Client: A glutamate juts from a loop between helices of my target, a MerR family transcriptional regulator from Staphylococcus.

The target sequence is: MKQQFNPKDIANITGVSTRTLHYYHEIGLLIPNQVYEQGYRSYNMENLIKLQHILFLRALELTLEEIKQYFESTINEKIKYSVHVMKLF

My starting nanobody is: QVQLQESGGGLVAAGGSLRLSCAASGNIRGRLAMGWYRQAPGKERELVASITYGGSADYADSVKGRFTISRDNAKNTVYLAMASLKPEDTAVYYCAAARESGRVTFEYFDAAIHYWGQGTQVTVSS

Predicted complex (target, then binder):
């Protein structure tokens, strides 16, 4: 069972470019599980689940700033926000 | 929801020109950055050009000087004028759009896309 993914693995699974994965790391939106001394990034299953959540929120027309705010909110705020966003559709 | 409709693809001889159009329709919320991707057979999809609502354009190095992106905000339409076409430019070209937030760079656009068009084929014969 694969528990760690390199950027190419994630790109193949999700359709997101490795350039975008690096950008998400740069802006603090998706921080890989591990960054090795050579700069290689390794993603775990929690990272993949979060990335899929990011992509879902993008499909709901959220900007990256709005998505960052979503993940920085409290559990109660996340519940209310998720319900509000779903009602937009 | 926003729909993107491409047009203007086709077959053209090397050295020739084509102009692609992409019209955005539906419930457009805020300002859209728009851009063009392409995907050649067996290759990954690549961002070719992007343009902000305000008209600031960025290009991939492979098309700089040959392609021009522009837009008509009254029509919610983006254009890609392609000149000096090469067989290597053969691909399906896709329109894409993202809501603007902050500074819109090539990297931001690639990371933030909400909408994709269905694609239009461009074939450059030698």
């Amino acid at each position: 069972m694969k528990q760690q993914f390199n950027p190419k693995d994630i790109a193949n699974i999700t359709g997101v470019s490795t350039r975008t994965l690096h950008y998400y790391h740069e802006i603090g939106l998706l921080i890989p599980n591990q960054v090795y001394e050579q700069g290689y990034r390794s993603y775990n299953m929690e990272n993949l689940i979060k990335l899929q959540h990011i992509l879902f929120l993008r499909a709901l027309e959220l900007t990256l700033e709005e998505i960052k705010q979503y993940f920085e909110s409290t559990i109660n705020e996340k519940i209310k926000y998720s319900v509000h966003v779903m009602k937009l559709f | 929801q926003v729909q993107l409709q491409e047009s203007g693809g086709g077959l053209v001889a090397a050295g020739g020109s084509l102009r692609l159009s992409c019209a955005a329709s539906g419930n457009i919320r805020g300002r859209l950055a728009m851009g063009w991707y392409r995907q050649a057979p067996g290759k990954e999809r690549e961002l070719v050009a992007s343009i902000t609502y305000g008209g600031s354009a960025d290009y991939a190095d492979s098309v700089k000087g040959r392609f021009t992106i522009s837009r008509d905000n009254a029509k919610n339409t983006v254009y890609l004028a392609m000149a000096s076409l090469k067989p290597e430019d053969t691909a399906v070209y896709y329109c894409a759009a993202a809501r603007e937030s902050g500074r819109v760079t090539f990297e931001y656009f690639d990371a933030a896309i909400h909408y994709w068009g269905q694609g239009t084929q461009v074939t450059v014969s030698s």

How do they meet?

Consultant: Numbering each chain sequentially, rather than by antibody convention, that is target Glu61. Binder Arg29 in the CDR1 loop forms a salt bridge with it, while CDR3 reaches from there to target Tyr23 on a nearby helix. All structures and outcomes here come from computation, not from laboratory measurement.

Client: What does R99G in CDR3 do?

Consultant: It scores far below the start, with no reliable placement. Binder Arg99 hydrogen-bonds to the target's Glu61 backbone, rests against Thr63 and pairs with Glu66. Glycine offers neither reach nor charge, which probably explains the drop.

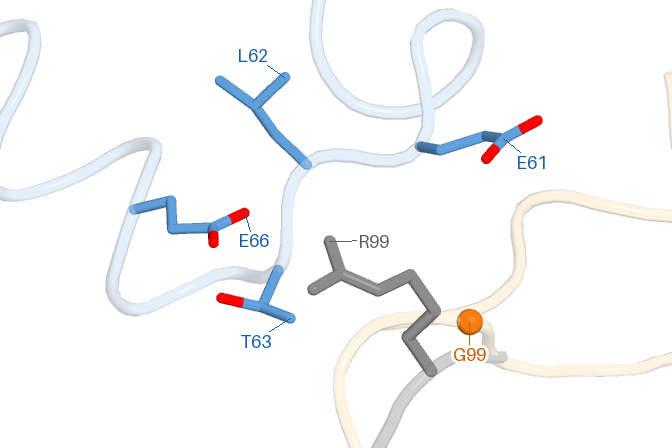
R99G overlaid on the earlier pose near target Glu61, Thr63 and Glu66, with the old side chain gray, the new orange and target residues blue. These views use one predicted model apiece and draw its polar contacts as dashes; only those that persist from model to model count as bonds in the text.

Client: And T105P, further along CDR3?

Consultant: That scores above the start and becomes the working design. Threonine has no stable contact, whereas proline lies against target Tyr23, joined by binder Val104 as binder Ala111 loses that contact. Proline's ring may both cover the aromatic surface and stiffen the loop.

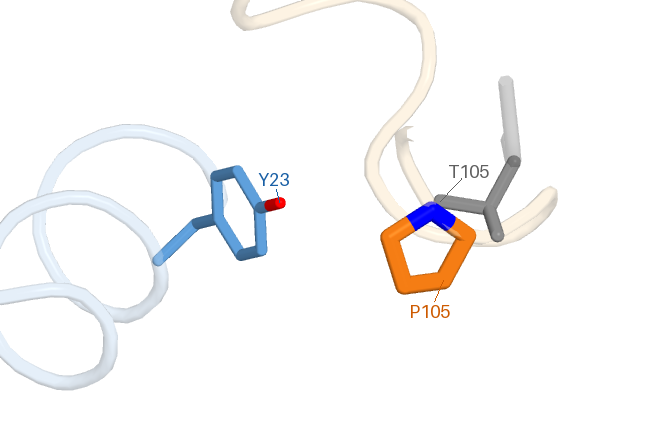
T105P beside target Tyr23.

Client: What about D110E in the same loop?

Consultant: It scores above the working design and is carried forward. The longer acid keeps its hydrogen bond to target Ser17 but gives up those to Thr20 and Arg58. Binder Ala112 and His114 gain bonds to target Arg58, so the benefit may lie in how the neighbors settle.

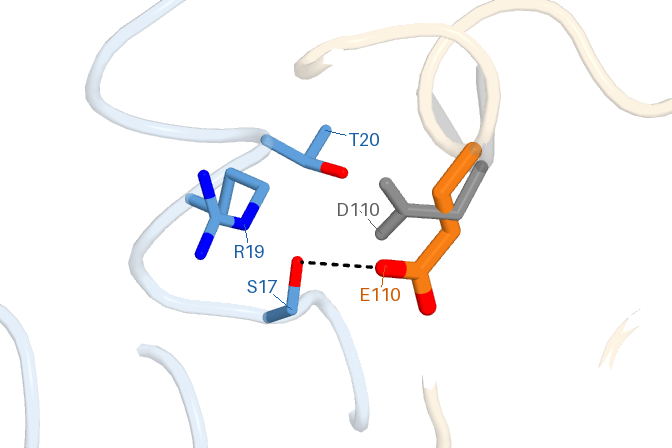
D110E with target Ser17, Arg19 and Thr20.

Client: Next door, A111L?

Consultant: This step scores far below the working design, and its docking is uncertain. Binder Ala111 nestles against target Thr20 and Tyr23 while its backbone bonds to Arg58. Leucine probably needs more room than exists there.

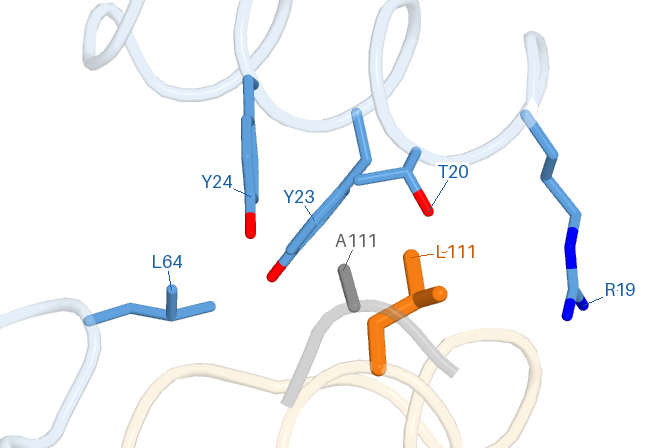
A111L among target Thr20, Tyr23, Tyr24 and Leu64.

Client: How does Y108W in CDR3 fare?

Consultant: It scores far below. Binder Tyr108 lies along target Arg19, His22 and Tyr23, hydrogen-bonding to the histidine. Tryptophan retains only the Tyr23 contact, suggesting that a broader ring without a hydroxyl fits this helix poorly.

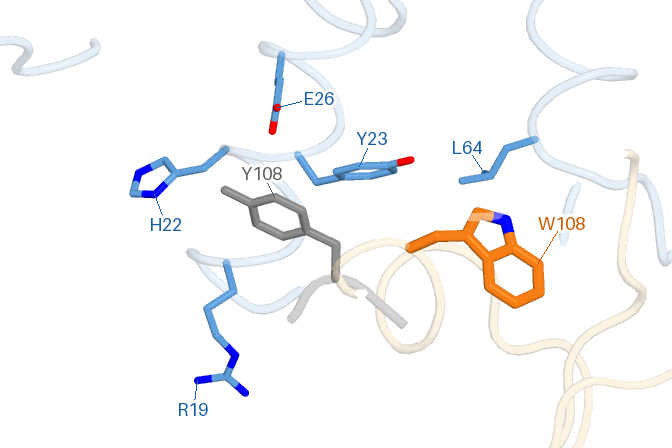
Y108W with target Arg19, His22 and Tyr23.

Client: What happens with P105E?

Consultant: Glutamate scores far below proline. Both this position and binder Val104 lose hold of target Tyr23. A flexible, charged side chain seems a poor substitute against that ring.

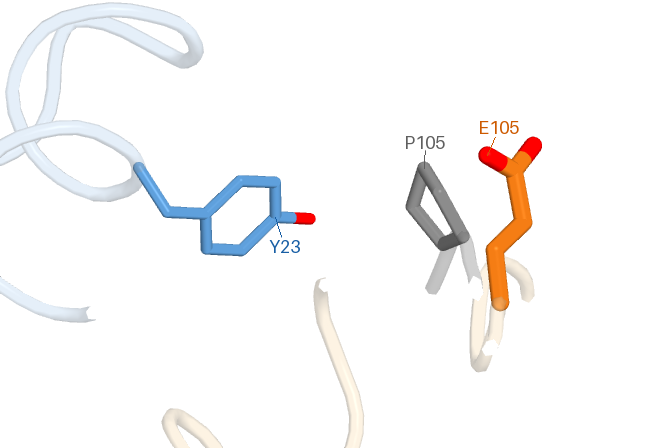
P105E beside target Tyr23.

Client: And A111W?

Consultant: It scores far below the working design, with no convincing complex. Alanine's small space beside target Thr20 and Tyr23 presumably cannot hold tryptophan any more than leucine.

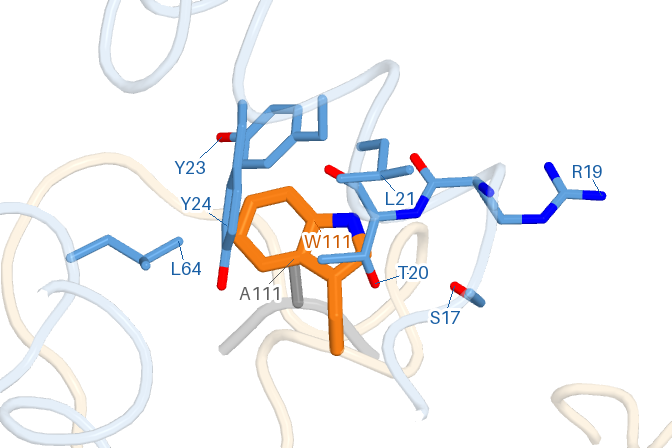
A111W overlaid on the earlier pose near target Thr20, Tyr23 and Tyr24.

Client: What about S101G, R103F and Y115L together in CDR3?

Consultant: They score about level with the working design, which stays. Binder positions 101 and 115 lose hydrogen bonds to target Thr63 and Glu61 respectively, and 103 only grazes target Tyr23 either way. New backbone bonds to target Arg58 and Tyr24 may compensate, but the individual effects cannot be separated.

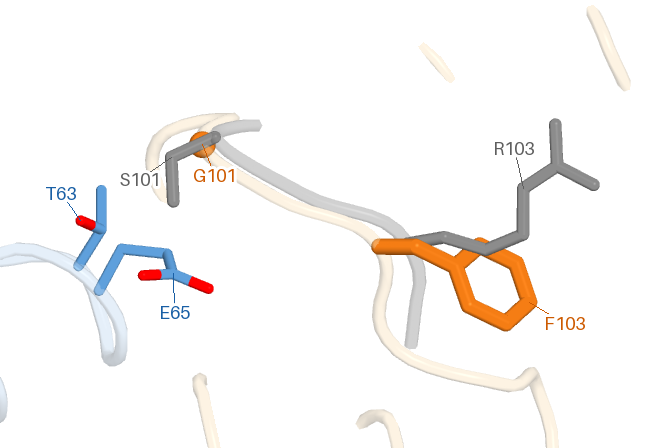
S101G and R103F with target Thr63 and Glu65.

Client: And R29P, A57T and A98S, one in each CDR?

Consultant: The trio scores below the working design. Proline removes binder Arg29's salt bridge to target Glu61 and its bond to the Leu60 backbone. The other two positions make no lasting contact before or after. Lost charge is a plausible cause, though this step does not isolate it.

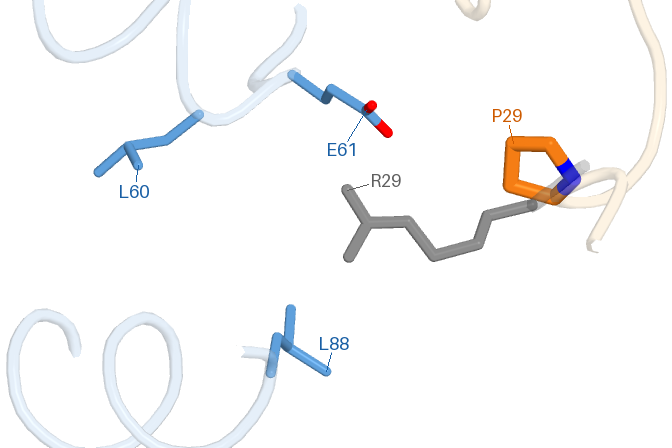
R29P near target Leu60, Glu61 and Leu88.

Client: How about R29W, R99S and I113F?

Consultant: That combination scores far below and cannot be placed with confidence. It removes both arginines that pair with target Glu61 and Glu66, and adds bulk where the binder backbone meets target Arg58. Any of these could contribute.

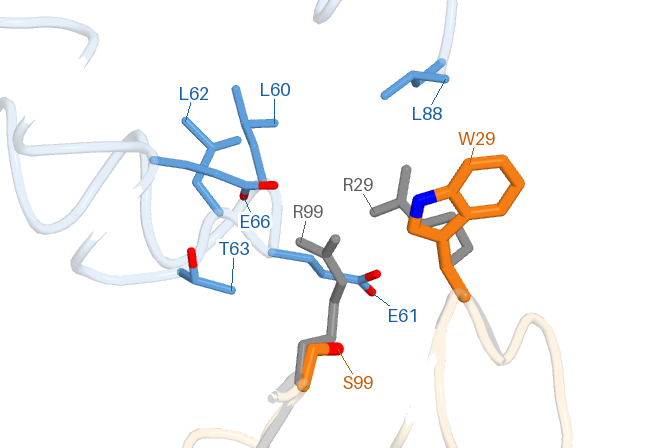
R29W and R99S overlaid on the earlier pose near target Glu61 and Glu66.

Client: What does Y108V give?

Consultant: A design scoring far below the working one, with no dependable binding position. Valine is probably too short to span target Arg19, His22 and Tyr23, and its side chain cannot hydrogen-bond.

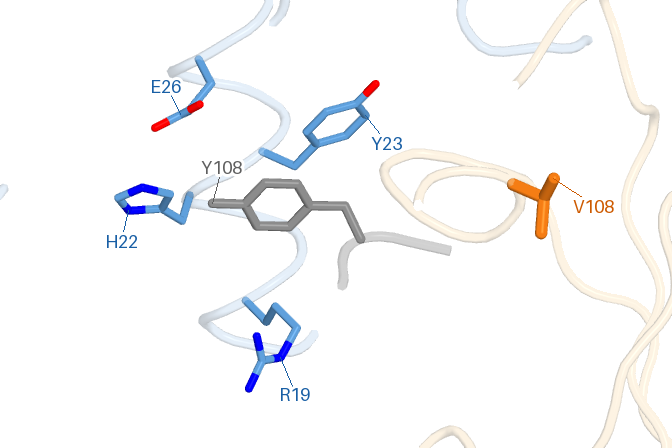
Y108V overlaid on the earlier pose near target Arg19, His22 and Tyr23.

Client: And P105L?

Consultant: Leucine scores far below proline. Binder positions 104 and 105 again leave target Tyr23, and binder Tyr108 loses its bond to target His22. Hydrophobicity alone appears insufficient, which points to proline's shape or backbone constraint.

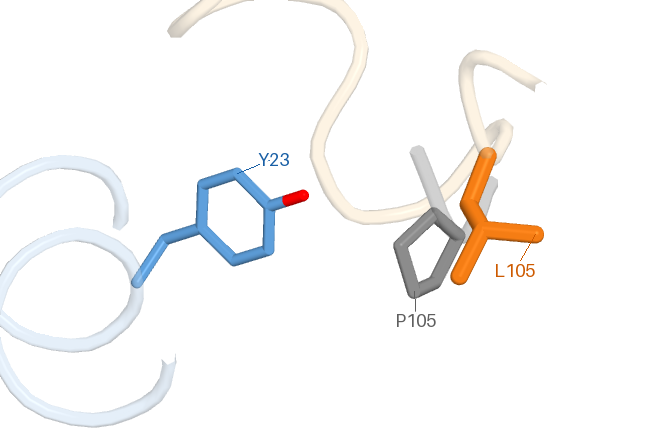
P105L beside target Tyr23.

Client: What about A111P?

Consultant: It scores far below alanine, leaving the complex unresolved. Proline is compact, but it restricts the backbone that bonds to target Arg58, and its ring may crowd target Thr20 and Tyr23.

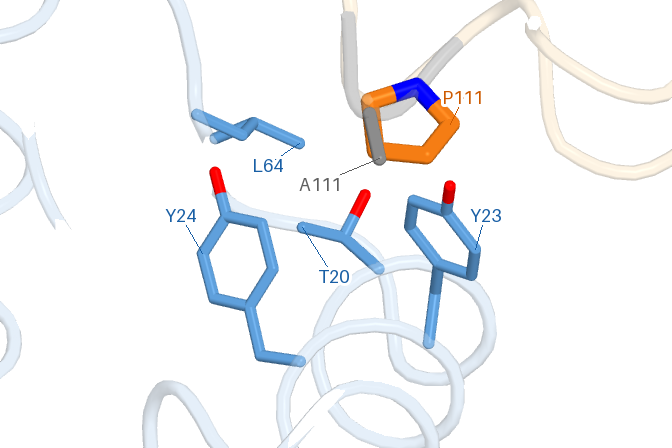
A111P among target Thr20, Tyr23 and Tyr24.

Client: How does S101V do?

Consultant: This mutation scores far below the working design. Serine touches and hydrogen-bonds to target Thr63, while valine does neither consistently. Glycine also loses that bond in the combination that scores level, so valine's branched bulk may matter more than the missing hydroxyl.

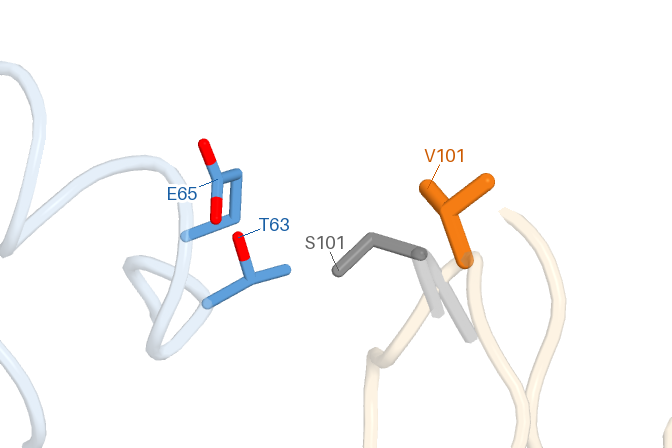
S101V with target Thr63 and Glu65.

Client: And E110Q?

Consultant: The amide scores far below the acid, with no trustworthy placement. Binder Glu110 bonds to target Ser17, near Arg19. Glutamine is similar in size and can still hydrogen-bond, so negative charge is probably what suits this spot.

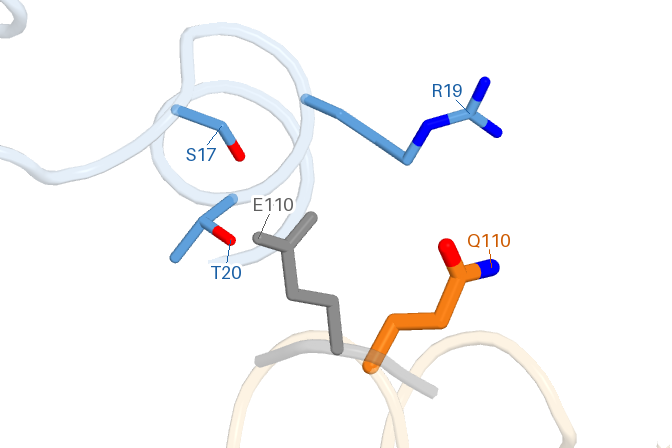
E110Q with target Ser17, Arg19 and Thr20.

Client: What does R99G do in the current working design?

Consultant: It scores below, a milder drop than before. Glycine merely brushes target Thr63, losing arginine's links to target Glu61 and Glu66. Binder Arg29's salt bridge and Glu110's hydrogen bond also go, suggesting that Arg99 steadies the wider interface.

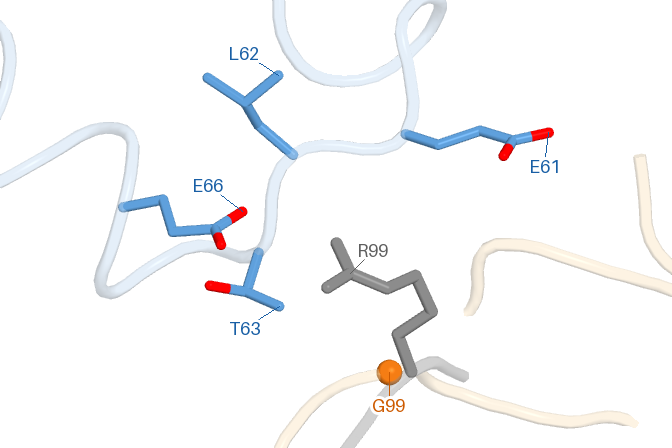
R99G near target Glu61, Thr63 and Glu66.

Client: What about M34F in CDR1, with P105T and I113V?

Consultant: Together they score far below. Binder position 34 has no stable target contact either way, and Val113 preserves the backbone bond to target Arg58. Binder positions 104 and 105 lose target Tyr23. The earlier T105P result makes the reversion a likely contributor, without clearing the others.

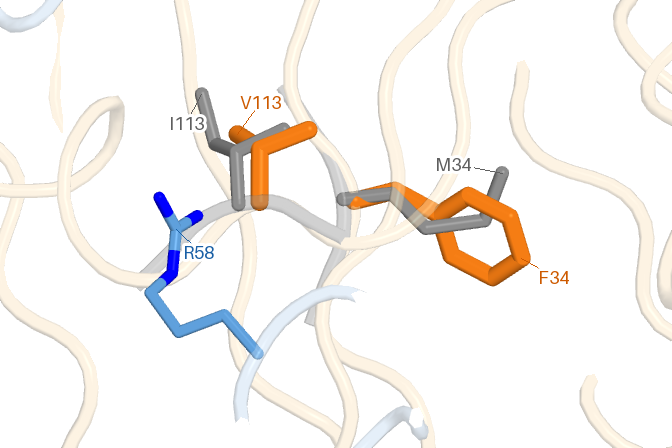
I113V and M34F with target Arg58.

Client: And V104S?

Consultant: Serine scores far below valine, and no clear docking emerges. Binder Val104 sits against target Tyr23, and a small polar side chain probably covers that ring poorly.

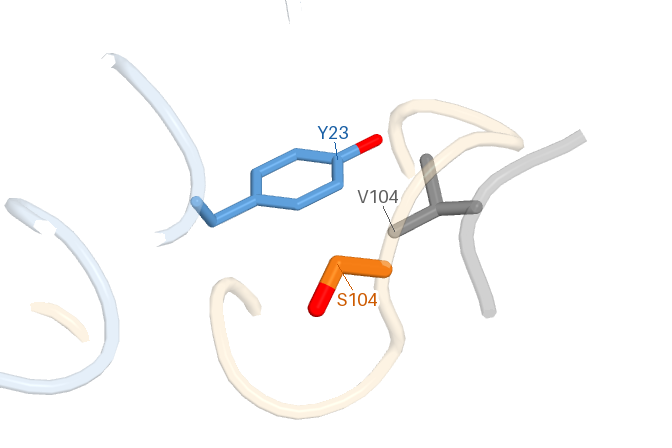
V104S beside target Tyr23.

Client: How do R29K, E100I and Y115R fare?

Consultant: They score above the working design, and all are kept. Binder Lys29 retains the salt bridge to target Glu61, though not the Leu60 bond. Binder Arg115 replaces tyrosine's hydrogen bond to target Glu61 with a second salt bridge and bonds to the target's Ala59 backbone. Binder Ile100 only skims target Thr63, replacing an acid with no regular partner. A more positive surface plausibly suits this acidic stretch, but no single mutation can take the credit.

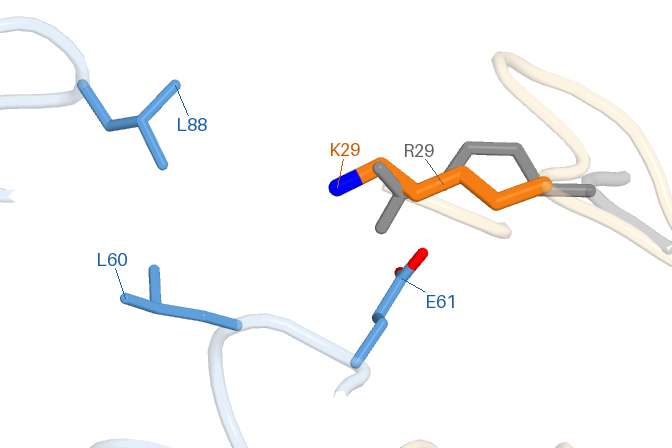
R29K near target Leu60, Glu61 and Leu88.

Client: Which design is best overall?

Consultant: The one carrying R29K, E100I, T105P, D110E and Y115R. It scores far above the start, with a confidently predicted interface.

Its sequence is: QVQLQESGGGLVAAGGSLRLSCAASGNIKGRLAMGWYRQAPGKERELVASITYGGSADYADSVKGRFTISRDNAKNTVYLAMASLKPEDTAVYYCAAARISGRVPFEYFEAAIHRWGQGTQVTVSS

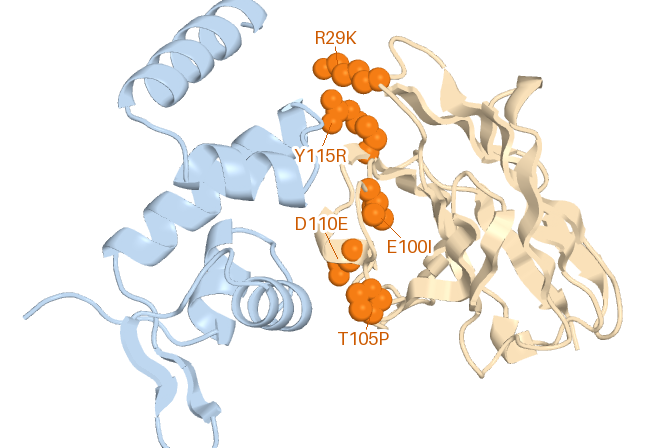
The whole final complex, target pale blue and binder pale orange, with side chains that differ from the start as orange spheres.

Client: So what does this target want from a binder?

Consultant: The predictions favor positive side chains at binder positions 29, 99 and 115, facing target Glu61 and Glu66, and an acid at binder 110, preferably glutamate, facing target Ser17. Around target Tyr23 they favor closely fitted packing from binder Val104, Pro105 and Tyr108. Small residues suit binder positions 101 and 111, serine and alanine respectively, while the binder backbone from 110 to 113 engages target Arg58.

They disfavor bulk or proline at binder 111, valine at 101, a polar residue at 104, replacing Pro105 or Tyr108, and removing the charge at 99 or 110.